# Fitting a nanobody to an AhpD-family protein

Target, an alkylhydroperoxidase-like protein of the AhpD family from the Bacteroidota/Chlorobiota group: MERCEAIRQTVQQKFGFVPQLFEELLRTNPAVAEAYLQAGAALQQGVLSPPEQQIVQLTVAAWNACHYCTAAHGTAALGMGLSPETVDAILEGRLPEDERLALLVEATRAVLERRGWLDEDALQKLEARGLDRAALYEIIALIGVKTITNYINHLAHTPVDEVFRPVTERTAYRRLVESTTV

Starting nanobody: EVQLVESGGGLVQAGGSLRLFCAASGFTVSDSSMSWLRQAPGKRREWVALIFSNDIILYADSVKDRFTISRDNAKNTVSLQMNSLKPEDTAIYFCARLQLNGGDPGGISVSYWGQGTQVTVSS

Backbone model:
């Protein structure tokens, strides 16, 4: 009760409002809300730039077909100045045109598809293109953290907050939603 | 030192207009993502309007077509023009500087808050 309200106040201060995701987490299991917040804060100290982290998280959300997280991370990506074409490519399972962003998307998908079983040849090819082990470990951490919220949103059917609407109006997003609706 | 100071609040009749201002110091508004939020008595704080550093603008549905967010780079201010005010718009309005990080549910968080300015709309 008091712990839940303290976390709610922290979330409101940090985000300006209580996102629908956090309404669900705080109502159901506040420990998960805390774990997610702490992991997110630690990863802000990582080696990937904020736009690079955003691209990785959007890639994970699209891979897991999370309607909430694709809307959220897609909106932040647009706000950072990443092109609508980049957001659409990731939502549609394609590669963005930018070579660095494409590398991040490829590496993220490779880890997800193989569940981390990348052989030495794959690792050497990534490093030759400029993706070192430190960045790869950060990608793996972002996959883990985003999967927590992706799967919870699937179970909870979390409604998308109004602030994330720019992405929900895109054709690529609507196709993703349609592909997962029965 | 980063500071945000809101002004322009007050009492107004329903249907009237007010313009809020947020004076920023310690950073450049033109390079920042900024937002207005509000908190009515007994209610949770809610976002009202947001302007990203690349000038993409978002509004909450409750204020769309009535409120306009803008920035004045020469004065280093963000403003909120509020038209067709309703009693349900009564709240403390806060200016906020946003940051776009990857560790959040949308990569959007608040780095600095203003003190708030009261808007009261009488029926």
């Amino acid at each position: 009760m008091e712990r839940c309200e303290a976390i709610r106040q922290t979330v409101q201060q940090k985000f300006g409002f209580v996102p629908q995701l956090f309404e669900e987490l705080l109502r159901t299991n506040p420990a998960v809300a805390e774990a997610y917040l702490q992991a997110g804060a630690a990863l802000q100290q990582g080696v990937l730039s904020p736009p690079e982290q955003q691209i990785v998280q959007l890639t994970v959300a699209a891979w897991n077909a999370c309607h909430y997280c694709t809307a959220a991370h897609g909106t932040a990506a647009l706000g950072m100045g990443l092109s609508p074409e980049t957001v659409d490519a990731i939502l549609e399972g394609r590669l963005p045109e930018d070579e660095r962003l494409a590398l991040l998307v490829e590496a993220t998908r490779a880890v997800l598809e193989r569940r981390g079983w990348l052989d030495e040849d794959a690792l050497q090819k990534l490093e030759a293109r400029g993706l070192d082990r430190a960045a790869l470990y950060e990608i793996i951490a972002l996959i883990g953290v985003k999967t927590i919220t992706n799967y919870i949103n699937h179970l909870a059917h979390t409604p998308v907050d109004e602030v994330f609407r720019p992405v929900t109006e895109r054709t690529a997003y609507r196709r993703l939603v349609e592909s997962t609706t029965v | 030192e980063v500071q945000l100071v809101e002004s322009g609040g007050g009492l107004v009749q329903a249907g009237g207009s007010l313009r809020l201002f947020c004076a920023a110091s310690g950073f450049t508004v033109s390079d920042s993502s900024m937002s207005w939020l509000r908190q009515a008595p007994g209610k949770r704080r809610e976002w009202v309007a947001l302007i990203f550093s690349n000038d993409i603008i978002l509004y909450a549905d409750s204020v769309k077509d009535r409120f306009t967010i803008s920035r004045d780079n020469a004065k280093n201010t963000v403003s909120l023009q509020m038209n067709s005010l309703k009693p349900e718009d009564t709240a403390i309005y806060f200016c906020a500087r946003l940051q776009l990080n990857g560790g959040d549910p949308g990569g959007i968080s608040v780095s600095y808050w203003g003190q708030g300015t009261q808007v009261t709309v009488s029926s």

The site is mostly helical. The binder's CDR3 reaches target F15, L21, F22 and Y36, CDR2 rests against target L78, G79 and P166, and the framework forms salt bridges with target E23 and R165. Numbering is sequential along each chain, not an antibody scheme.

All structures and binding effects here come from a prediction model, not from experiments. Each round modifies the incumbent, the best design so far.

## Where CDR2 and CDR3 meet the target

Round 1 introduces F52Y+G102L, and the predicted effect is strongly unfavorable for binding. Originally F52 lies against target G79 and the G102 backbone hydrogen-bonds to target Q57. The variant cannot be placed reliably, so there are no new contacts to interpret.

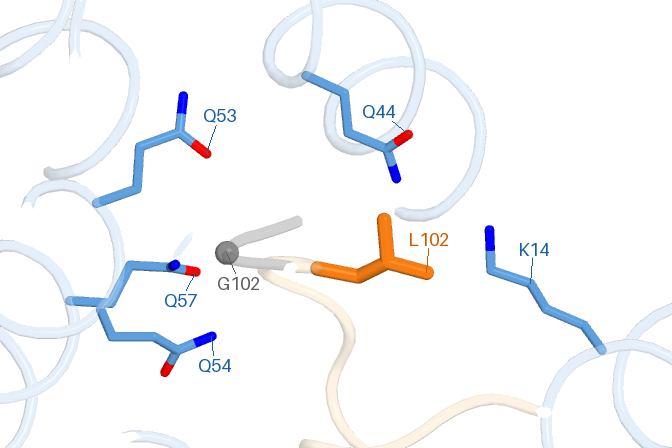
G102L, with the old residue gray, the new one orange, and target Q53, Q54 and Q57 blue. The close-ups each come from a single predicted structure, whose polar contacts are dashed; the text goes by what most predictions agree on, which may be fewer bonds.

In round 2, I56F+V110T is predicted to make the binder stick much less tightly. Residue 56 moves from target L78 to P166. T110 keeps its backbone bond to target K14 and adds hydrogen bonds to the K14–G16 backbone. These gains do not explain the decline, and neither substitution is tested separately.

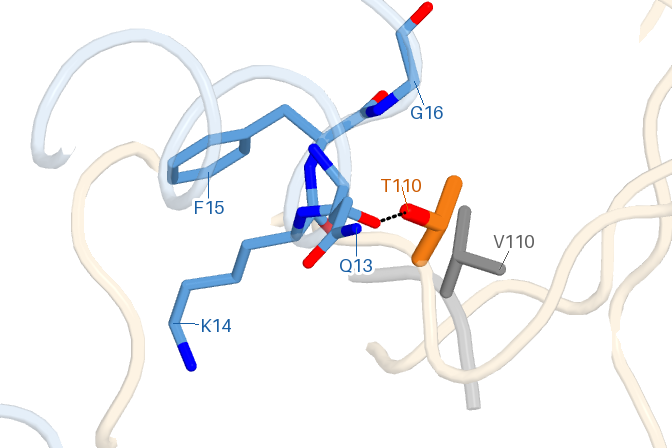
V110T beside target K14, F15 and G16.

Per the model, round 3's I108L probably leaves recognition about the same. Leucine trades target A76 for V163 and F164, plausibly one hydrophobic contact for another of similar worth. The starting design remains the incumbent.

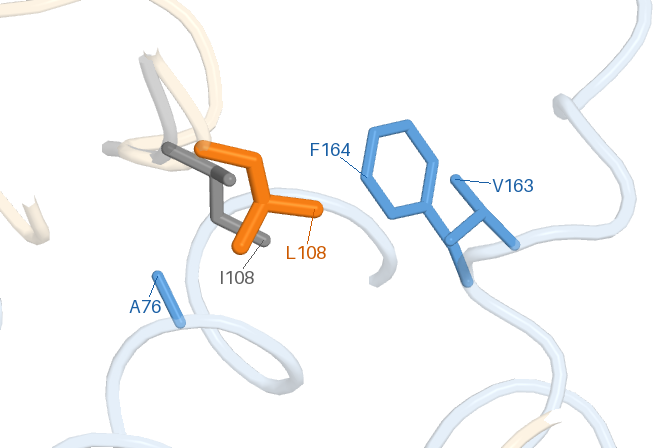
I108L with target A76, V163 and F164.

Next to the incumbent, round 4's L58A+S109T variant is predicted to bind better. Residue 58 still touches target P166, and residue 109 target K14 and F15. Their neighbors gain packing: F52 against target T75, I56 against target P166 and D104 against target K14. The loops may settle more closely, though the credit cannot be divided. Both substitutions carry forward.

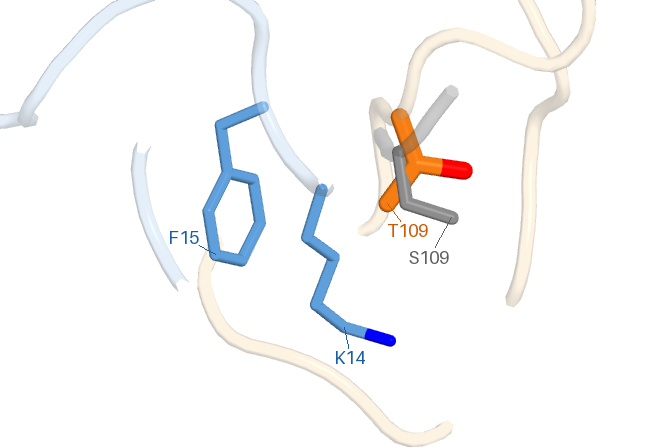
S109T beside target K14 and F15.

## The aromatic pocket and the rim at target G79

Once G106F+T109S is in the sequence, in round 5, expected affinity is lower. G106 only grazes the target, whereas F106 enters a pocket lined by target F15, P19, L21, F22 and Y68. Residue 109 keeps its partners, but D104 leaves target F15 and Y59 loses its backbone bond to target R165. Filling the pocket this way may disturb the wider fit.

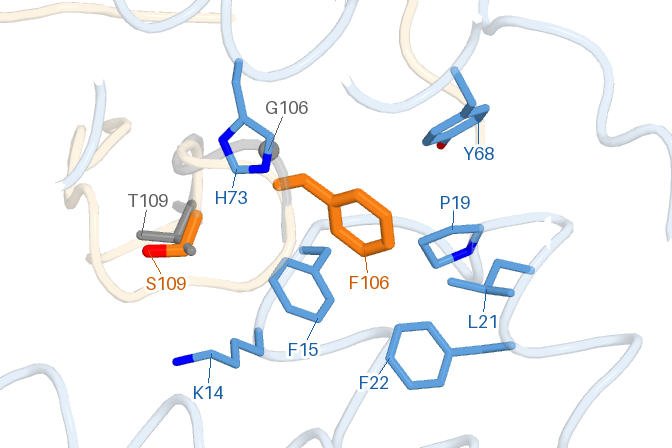
G106F+T109S with target K14, F15, F22 and Y68.

Round 6 brings S33Y+S53E, with a strongly unfavorable computed effect on binding. Both serines lie at the fringe, near target G79. Y33 now leans on that glycine, while E53 finds no stable partner. W47 loses target F17 and D104 its packing against target K14, suggesting a shifted pose.

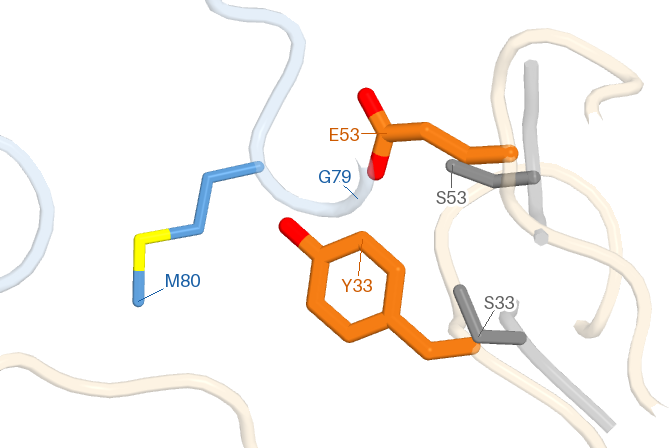
S33Y+S53E near target G79 and M80.

Put simply, P105F in round 7 loosens the predicted grip. Phenylalanine keeps proline's partners, target F15, L21, F22 and Y36, and adds P19 and Y68. Binder W47, however, loses target E162. A better-filled pocket need not mean a better interface overall.

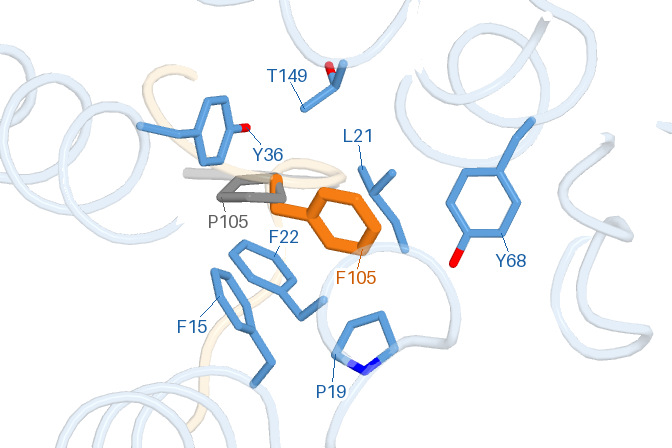
P105F among target F15, F22, Y36 and Y68.

According to the model, F52H+D104I in round 8 probably impairs recognition severely. H52 retains target G79 but loses T75. D104 forms a salt bridge with target K14 and a hydrogen bond with target Q44, and isoleucine's side chain can supply neither. That is a plausible cost, though the pair does not isolate it.

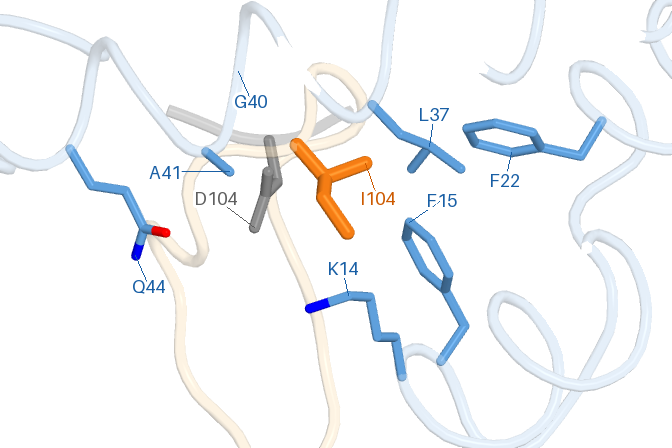
D104I near target K14, F15 and Q44.

## The glutamine patch and the adjoining pocket

Compared with the incumbent, round 9's G103T variant binds better in the prediction. Glycine makes only glancing contact here. Threonine nestles against target G40, L43, Q44 and Q53 and hydrogen-bonds to the G40 backbone, while binder G102 gains a backbone bond to target Q54. A small side chain with both a methyl and a hydroxyl seems to suit this partly polar niche. G103T joins the incumbent.

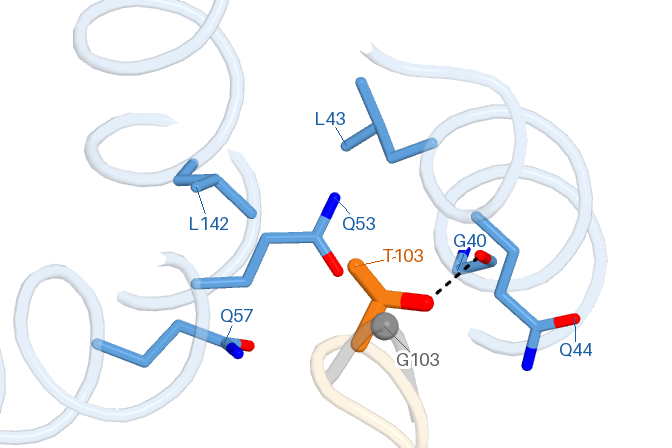
G103T with target G40, L43, Q44 and Q53.

With G106F alone added in round 10, modelled affinity is much lower. The ring turns glycine's light touch into packing against target F15, P19, Y68, A72 and F164, but G102 loses its bond to target Q54. With proline just before it, the loop may struggle to accommodate the ring.

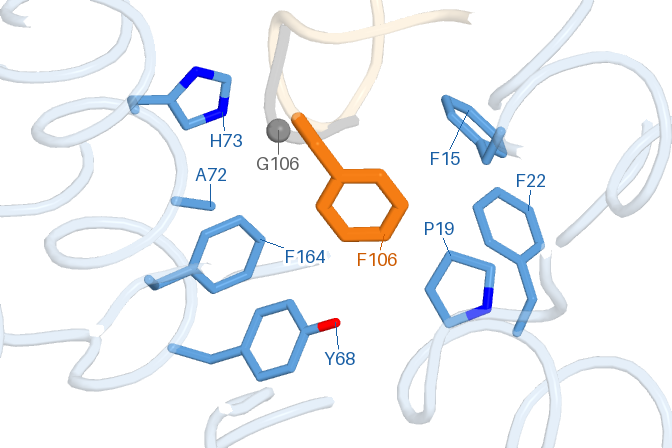
G106F among target F15, P19, Y68 and F164.

Round 11 applies P105F to the T103-bearing incumbent, and the predicted effect is unfavorable. Beyond proline's contacts with target F15, F22 and Y36, the ring reaches P19, L21, Y68 and T149. W47 again loses target E162, and I56 loses target P166, so the local gain may come at a distant cost.

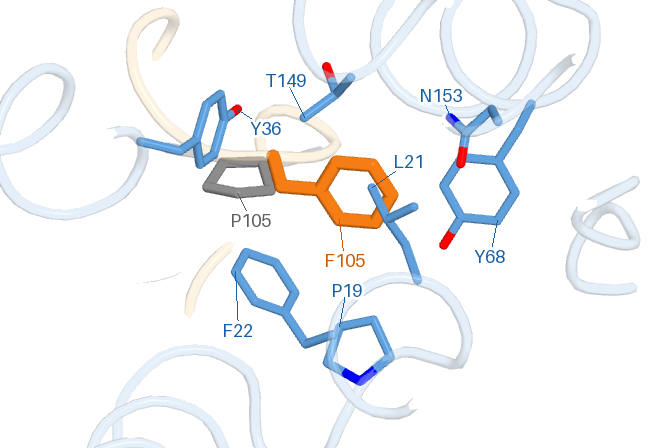
P105F with target P19, L21, Y68 and T149.

In round 12, L50M+G102T is expected to make the binder hold far less tightly. M50 keeps target V163 and adds P166. T102 keeps the backbone bond to target Q54, loses the one to Q57 and bonds to Q44, while T103 stops packing against target G40 and L43. Together with round 1, this suggests that the turn prefers glycine at 102, although both rounds include a second substitution.

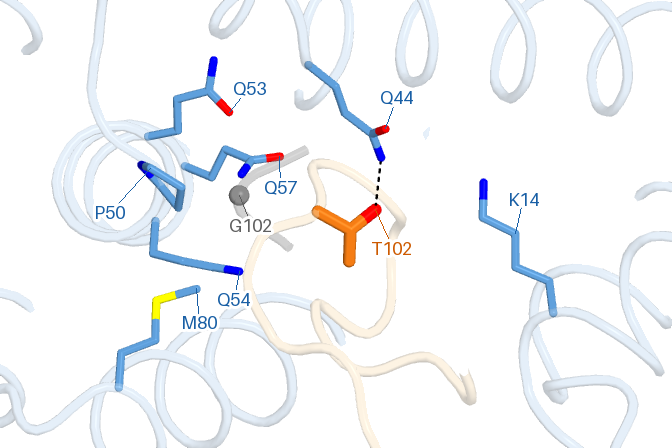
G102T near target Q44, Q54 and Q57.

The model indicates that Y59T+P105M, round 13, probably weakens recognition. Residue 59 keeps its backbone bond to target R165. Methionine gives up proline's contact with target F15, reaches P19, L21 and Y68, and gains backbone hydrogen bonds. Yet binder L37 loses target G16 and W47 loses target E162, again suggesting a displaced framework.

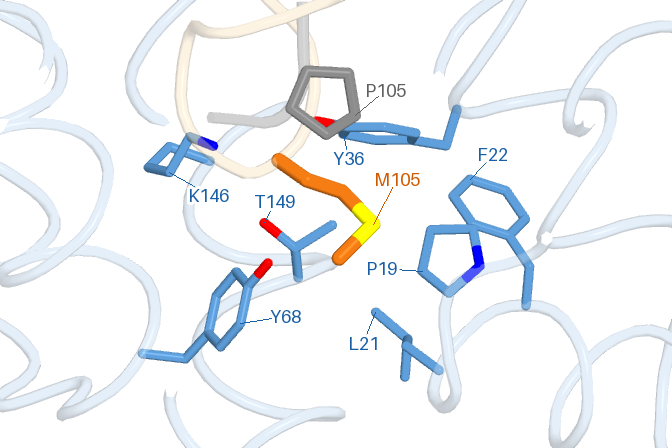
P105M among target P19, L21, Y36 and Y68.

Against the incumbent, round 14's P105F+G106F variant is predicted to bind better, although each substitution alone fares worse on the same background. F106 fills the pocket of target F15, P19, L21, F22, Y68, A72 and F164, and its backbone bonds to target Q54. F105 keeps target F15 and F22 but leaves Y36 for V11, K14 and L37. The rings apparently divide the hydrophobic surface between them, in an arrangement neither reaches alone. Both are kept.

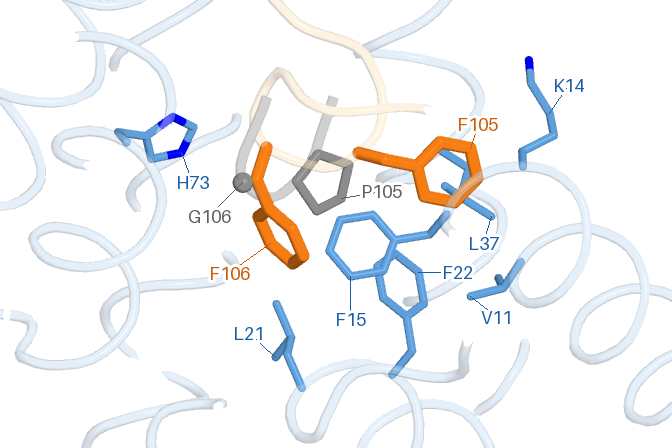
P105F+G106F with target V11, F15, F22 and L37.

Once round 15 adds A58L+D104E, predicted affinity is essentially unchanged. L58 adds target V163 to its P166 contact. E104 preserves the salt bridge to target K14 and touches A41 instead of Q44. Binder N101 and G102 lose their backbone bonds to target Q54, so gains and losses may cancel. The incumbent stands.

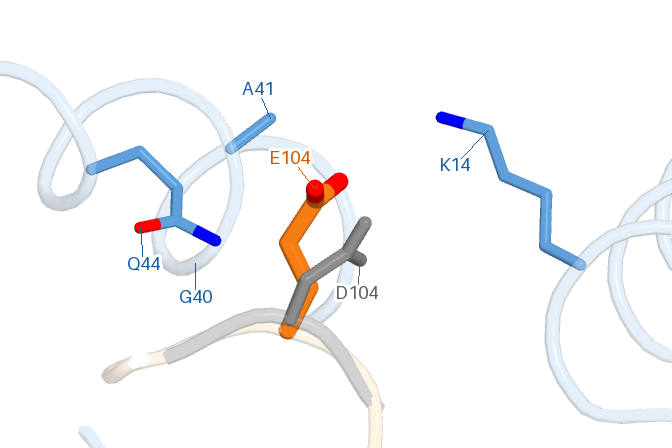
D104E beside target K14, A41 and Q44.

## The whole interface

The best design carries L58A+G103T+P105F+G106F+S109T and is predicted to bind far better than the start, with a confidently modelled interface.

Final nanobody: EVQLVESGGGLVQAGGSLRLFCAASGFTVSDSSMSWLRQAPGKRREWVALIFSNDIIAYADSVKDRFTISRDNAKNTVSLQMNSLKPEDTAIYFCARLQLNGTDFFGITVSYWGQGTQVTVSS

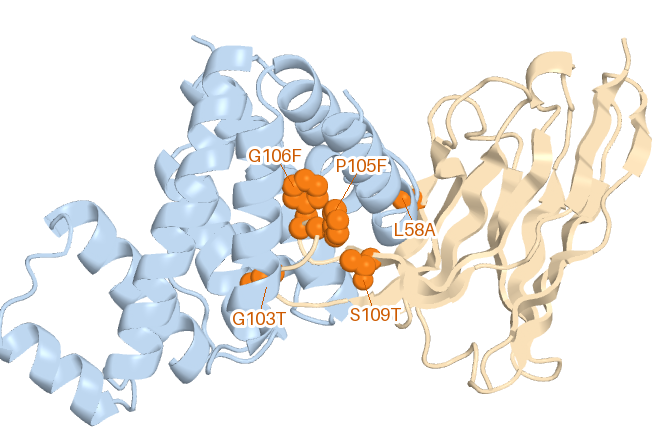
The final complex, with the target pale blue, the binder pale orange and the substituted side chains as orange spheres.

The predictions favor a CDR3 that serves both polar and hydrophobic parts of this target. Threonine at 103 fits beside target G40 and L43, an acidic residue at 104 pairs with target K14, and phenylalanines at 105 and 106 jointly cover the surface around target F15 and F22. Glycine appears safest at 102, where the backbone bonds to target Q54 and Q57. Position 108 accepts isoleucine or leucine, while A58 and T109 have shown a benefit only together.

Around that core, the favored designs retain hydrophobic W47, F52 and I56, along with the salt bridges from binder R44 and D61 to target E23 and R165. The predictions discourage enlarging just one of positions 105 and 106. On the weaker evidence of paired substitutions, they also discourage replacing G102, removing the charge at 104, or adding bulk and charge at 33 and 53.